The site on this target, a DUF4258 domain-containing protein from Hyphomicrobiales, mixes exposed hydrophobic side chains with many arginines and a few histidines and acidic residues. A binder has to cover the nonpolar surface while leaving the charged groups either paired or in water.

Target sequence: MTPAKGAAFHFTNHALAMMAERSIAREWVERTLLEPEHVEPDPRHAAVLRAFRPLPERDGRVLRVVYRHVDTHFHVITMFLDRGRSK

The starting design is a helical minibinder of 70 residues: MSEIELIYYLFLREEMEMYLRNLDKGSRKYRKIRRLLKELRSAFSTKGITEEKIIEMAKRLDEIMDEEDD

Folding the sequences together gives this model.
């Protein structure tokens, strides 16, 4: 049981399924949200944010986490590793 | 269709569009993702977007991107 559970993070069933499908560890998602390299708002939904962080576990590939704040916690919507950045 | 399912749709669509911007327009991957995007949009307009559908289509997108190039 990790200390990452609690009021700070909420993972939907969809987010958990995407993590399993894409082999993305919960710890990577939490680290990206707590210490992002970059955060930007979604232009279509002002309440929705995108956090970016390179993952040393994946050779520096950037994890993108899509989330929003609900009160005092992160509500994780989806995520993916960037694989189409360059040709 | 719920608000959260709309958000799932929009971000999967964004991912597909991102790949399309970076792929050669004449490539097989481009054509396959273009078709998949049409399918996603059709599911959206017929209220067929569910959490399961989104996961299925994300898996199909990943399979296309994992195919051998040329």

All structures and outcomes here come from computational prediction, and none is measured in a lab. Each design mutates the reference, meaning the best binder so far.

## Design 1: Y8L, L10H

Y8L with L10H ranks better than the start. In helix 1, binder L8 keeps the tyrosine's contacts with target H14 and I77 and adds T78, while binder H10 stays against target R44 and adds H45. Elsewhere, binder E3 gains a salt bridge to target R68, and binder Y19 a hydrogen bond to target R83. The broader contact may explain the gain, though neither mutation is isolated. Both enter the reference.

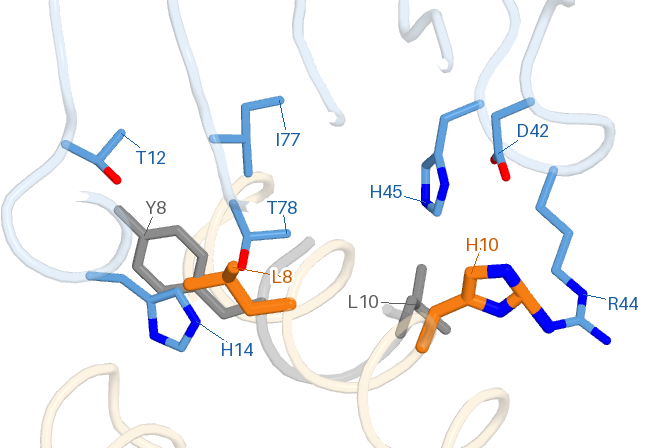
Y8L and L10H near target H14, R44, H45, I77 and T78, with old side chains gray, new ones orange and target residues blue. Each close-up shows one of several predicted models, with close polar atoms joined by dashes; some don't hold up in repeat predictions, and the text doesn't count them.

## Design 2: L6M, L8F, D62E

Combining L6M, L8F and D62E gives a far poorer predicted binder, and the reference stands. Originally, binder L6 grazes target H45, binder L8 lies on target H14, I77 and T78, and binder D62 pairs with target R22 and R83. The variant cannot be placed reliably, so crowding by the larger side chains is only a guess.

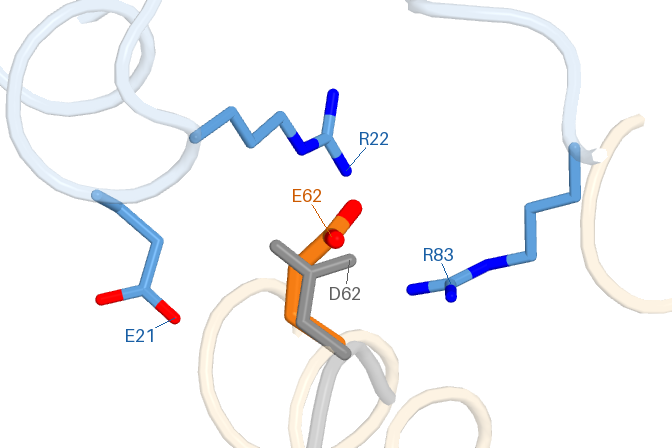
D62E, laid onto the earlier design's pose, beside target E21, R22 and R83.

## Design 3: K47G

K47G leaves the ranking about level and is not kept. Neither lysine nor glycine at this helix 2 position makes lasting contact with the target, which probably explains the indifference.

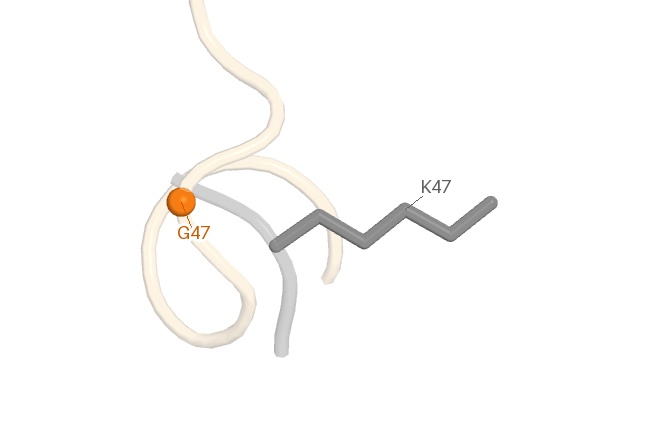
K47G, with no target residue close enough to draw.

## Design 4: F11S

F11S outperforms the reference in silico by a wide margin and is carried forward. In helix 1, the phenylalanine presses against target D42, V48, R50, V66 and F80, whereas the serine only brushes V66, T78 and F80. Binder M18 gains contact with target D82, although some other contacts disappear. The ring may be too bulky for this partly charged spot, with serine letting the helix settle more comfortably.

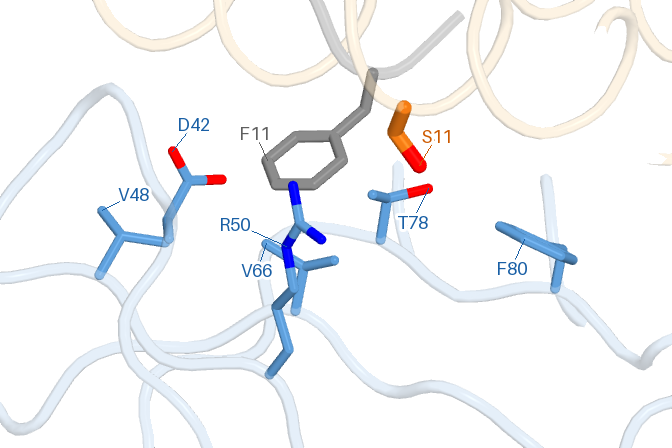
F11S among target D42, V48, R50, V66, T78 and F80.

## Design 5: A58K

A58K ranks far worse and is dropped. The alanine, in helix 3, rests against target M18, and with lysine no dependable complex emerges. A long, charged side chain plausibly fits badly where a methyl group meets a nonpolar surface.

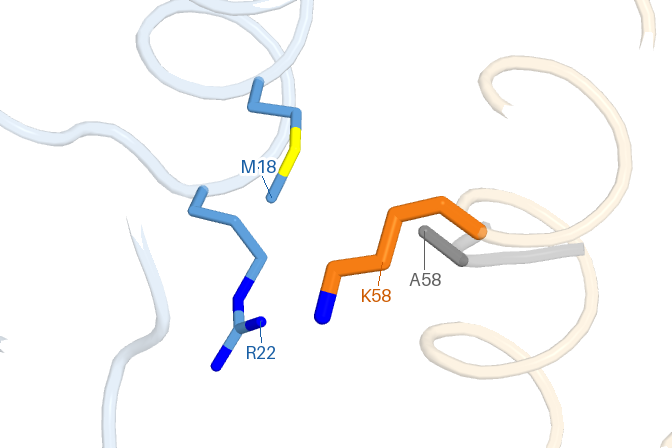
A58K beside target M18 and R22.

## Design 6: E15H

With E15H the design underperforms badly in silico, so the glutamate stays. Binder E15, in helix 1, forms a salt bridge with target R22 and lies against F80. Histidine keeps the F80 contact and hydrogen-bonds to the target's L81 backbone, but the salt bridge goes. A mostly neutral ring appears to be a poor substitute for a carboxylate beside this arginine.

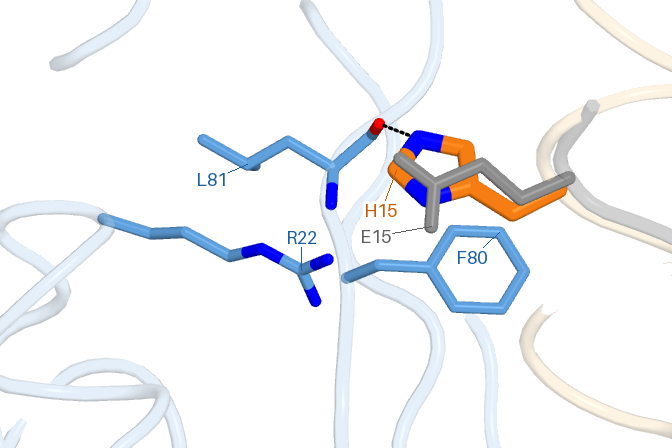
E15H with target R22, F80 and L81.

## Design 7: K59L

The K59L variant is a far poorer predicted binder and is set aside. Binder K59 lies against target E21, and the leucine version has no well-defined placement. Although the lysine makes no modelled salt bridge, its charge and flexibility may suit that acidic neighbour better than a hydrophobic group does.

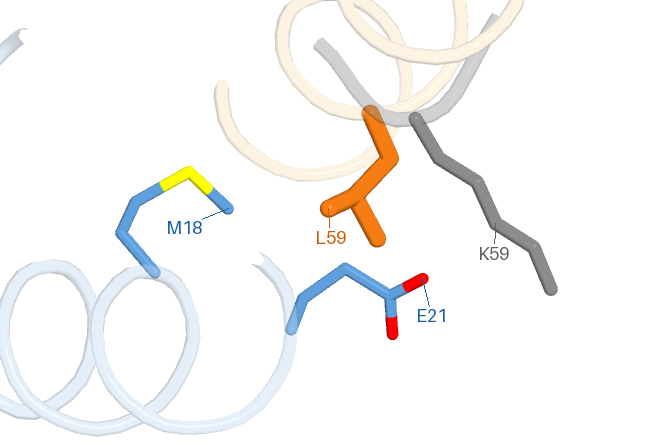
K59L next to target M18 and E21.

## Design 8: E15H, I55K

Together, E15H and I55K rank far worse, and neither is kept. Binder H15 again lacks the bridge to target R22. In helix 3, binder I55 covers target H14, A17 and M18, of which lysine retains only M18. Since E15H alone is already costly, the lysine's share is unclear.

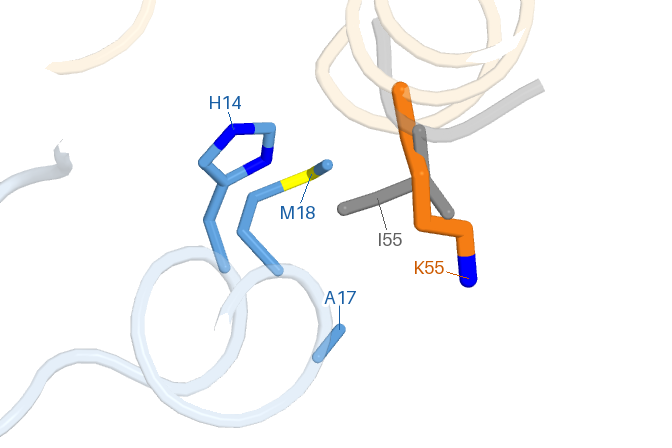
I55K facing target H14, A17 and M18.

## Design 9: Y19N, I55E

Y19N plus I55E ranks about the same as the reference, which is retained. Binder Y19 leans on target R83, while asparagine only skims R83 and G84. Binder E55 gives up target A17 and M18 but stays against H14 and hydrogen-bonds to it. Either both positions tolerate these polar residues, or a gain offsets a loss.

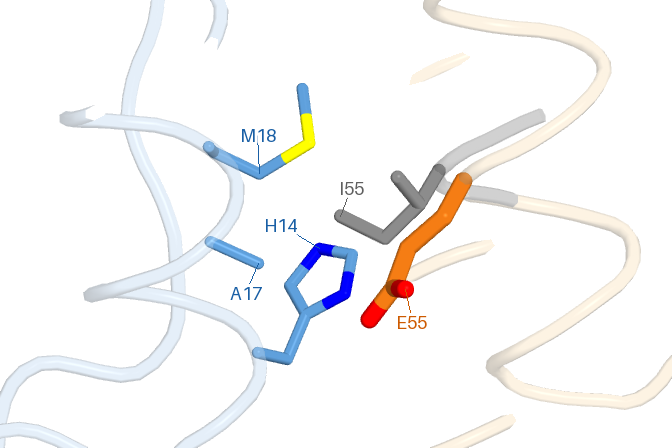
I55E alongside target H14, A17 and M18.

## Design 10: E14D, K59M, D66I

The set E14D, K59M and D66I falls far behind in silico and is discarded. In the reference, binder E14 forms salt bridges with target R44, R50 and R64, binder K59 touches target E21, and binder D66 pairs with target R83. The variant has no trustworthy pose to inspect. K59M is a reasonable suspect given K59L, but losing the acid at position 66 could also matter.

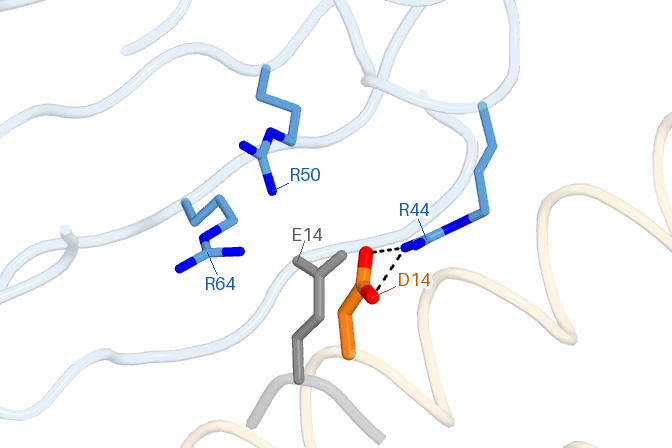
E14D near target R44, R50 and R64.

## Design 11: E14L, E51Q, A58S

E14L, E51Q and A58S yield a far poorer predicted binder, leaving the reference unchanged. Binder L14 loses the glutamate's salt bridges and hardly reaches target R50. Binder Q51 loses a faint contact with target H14, and binder S58 still meets target M18. Removing the acid from the arginine cluster is the likeliest cause, though it is not tested alone.

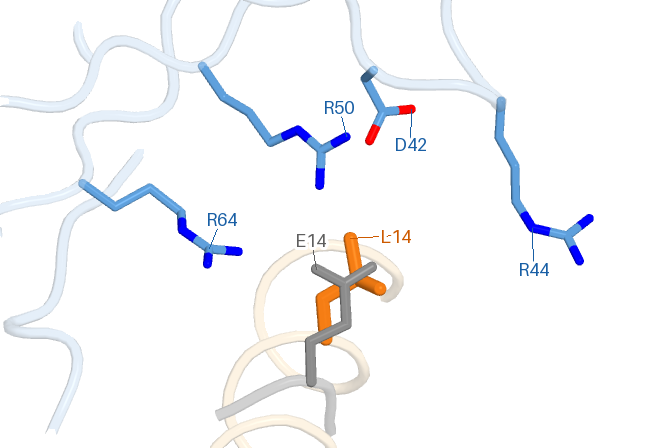
E14L amid target D42, R44, R50 and R64.

## Design 12: I4M, E14D, D62N

With I4M, E14D and D62N, the design ranks better and becomes the reference. Binder M4 settles onto target I77, which isoleucine scarcely reaches. The shorter binder D14 keeps salt bridges to target R44 and R50, but loses R64 and sits near the like-charged D42. Binder N62 gives up bridges to target R22 and R83, yet touches E21 without the former charge repulsion. Binder N22 also gains a hydrogen bond to target D82.

Better packing and less repulsion at target E21 may outweigh the losses, but no single mutation can be credited. The result also suggests that E14D alone does not account for design 10.

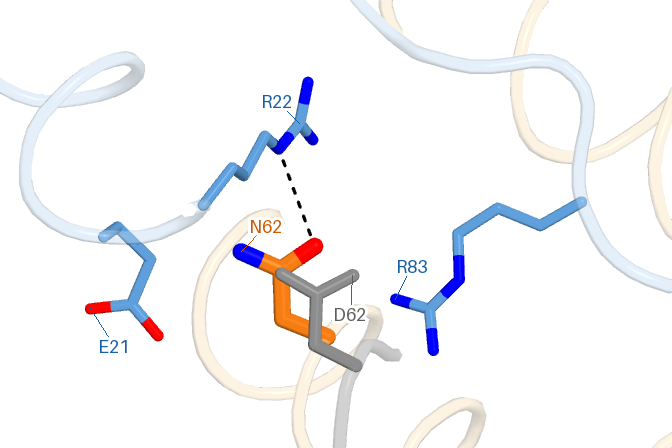
D62N with target E21, R22 and R83.

## Design 13: E15H

On the updated reference, E15H ranks far worse and is again dropped. Histidine holds on to target F80 but not R22, and binder M18 loses contact with target F80 and D82. The same penalty in a different background strengthens the case for the salt bridge.

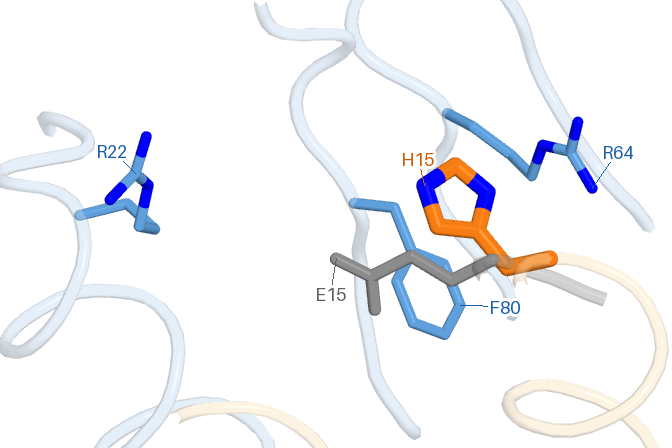
E15H near target R22, R64 and F80.

## Design 14: R41I, I54V, A58D

R41I, I54V and A58D together underperform heavily in silico and are not adopted. Binder position 41 has no stable target contact in either form, and binder V54 meets target H14 more fully than isoleucine does. Binder D58 stays on target M18 and even bridges to R22. The contacts show no clear cause, but burying a charge against methionine may cost more than the bridge returns.

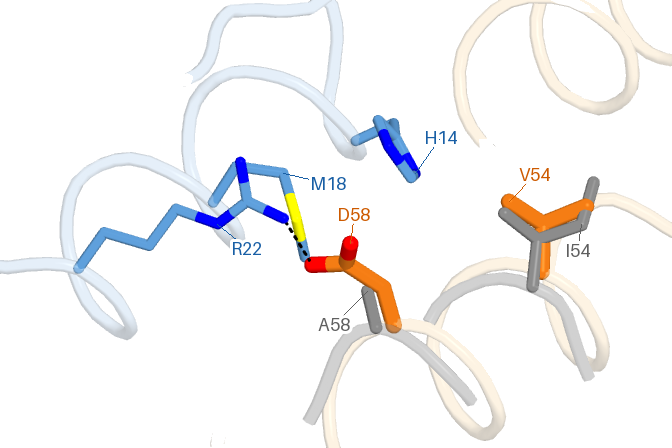
A58D and I54V by target H14, M18 and R22.

## Design 15: Y19E, L20M, I55K

The design carrying Y19E, L20M and I55K is a far poorer predicted binder, so the reference holds. Binder Y19 hydrogen-bonds to the target's L81 backbone and rests on R83, while glutamate only grazes them. Binder K55 trades target H14 and M18 for A17, and binder position 20 stays off the interface. Binder N22 also loses its hold on target R83 and R85. Loosening at this target loop, at the target helix, or at both could be responsible.

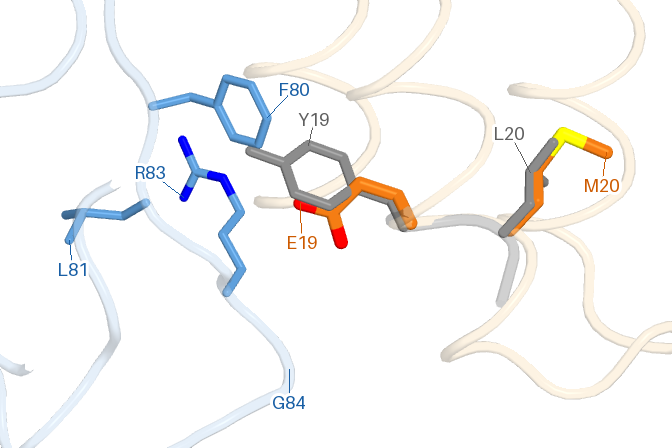
Y19E and L20M near target F80, L81, R83 and G84.

## Design 16: E15H, Y19E

Pairing E15H with Y19E ranks far worse, and neither goes forward. Binder E19 now forms a salt bridge with target R83, but lacks the tyrosine's bond to the L81 backbone. Binder H15 loses target R22, and binder N22 loses target D82, R83 and R85. The new bridge does not rescue the design, and E15H could explain much of the drop.

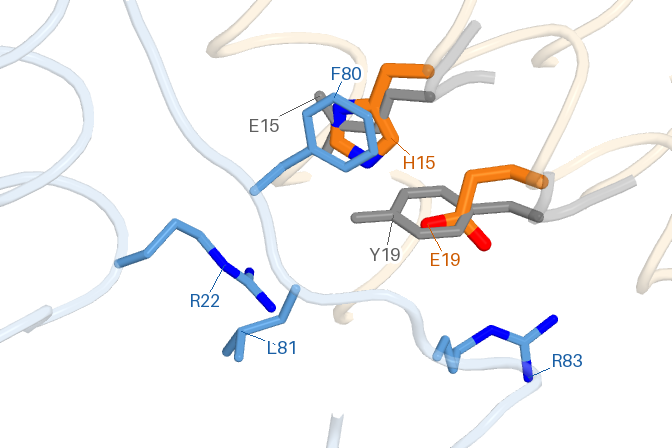
Y19E and E15H with target R22, F80, L81 and R83.

## Design 17: N22A

N22A ranks worse, so the asparagine remains. At the end of helix 1, binder N22 hydrogen-bonds to target D82 and the R83 backbone and touches G84 and R85. Alanine keeps only the G84 contact, which suggests that the amide helps fasten the helix to this loop.

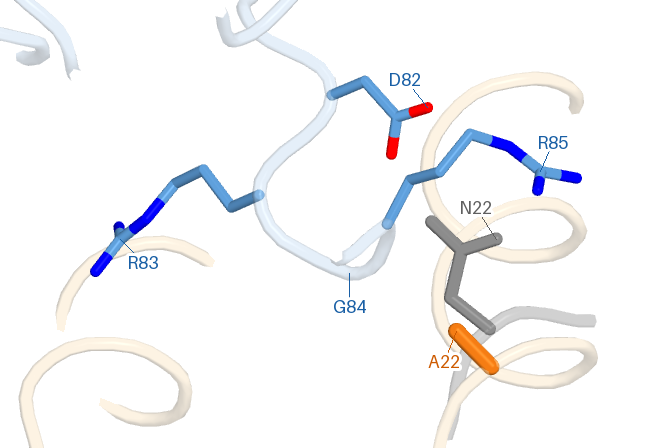
N22A beside target D82, R83, G84 and R85.

## The final design and what the target wants

Design 12 is the best overall. It carries I4M, Y8L, L10H, F11S, E14D and D62N, ranks far better than the start, and has a confidently predicted interface.

Final sequence: MSEMELILYHSLRDEMEMYLRNLDKGSRKYRKIRRLLKELRSAFSTKGITEEKIIEMAKRLNEIMDEEDD

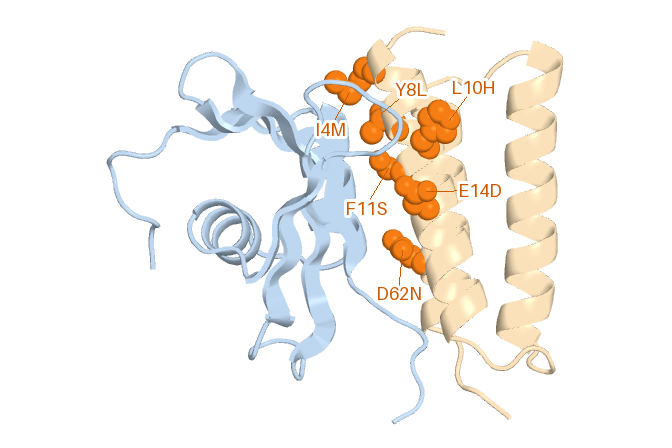
The whole final complex, with the target pale blue, the binder pale orange and side chains that differ from the start as orange spheres.

The predictions favor an interface carried by binder helices 1 and 3, with helix 1 presenting acids to the target's arginines. The best supported is glutamate at binder position 15, facing target R22. Position 14 appears to accept either acid opposite target R44 and R50. Nonpolar side chains at binder positions 4, 7 and 8 cover the area around target I77, while position 11 does much better with a small serine than with phenylalanine. Binder N22 and Y19 supply hydrogen bonds along target L81 to R83, with the clearer evidence for N22.

On helix 3, the predictions favor alanine at 58 against target M18 and lysine at 59 beside target E21. Isoleucine at 55 and neutral asparagine at 62 fit the best design, though neither is shown to be essential. The substitutions to avoid are histidine at 15, alanine at 22, a charge at 58, a hydrophobic residue at 59 and, less certainly, a nonpolar residue at 14, glutamate at 19 or lysine at 55.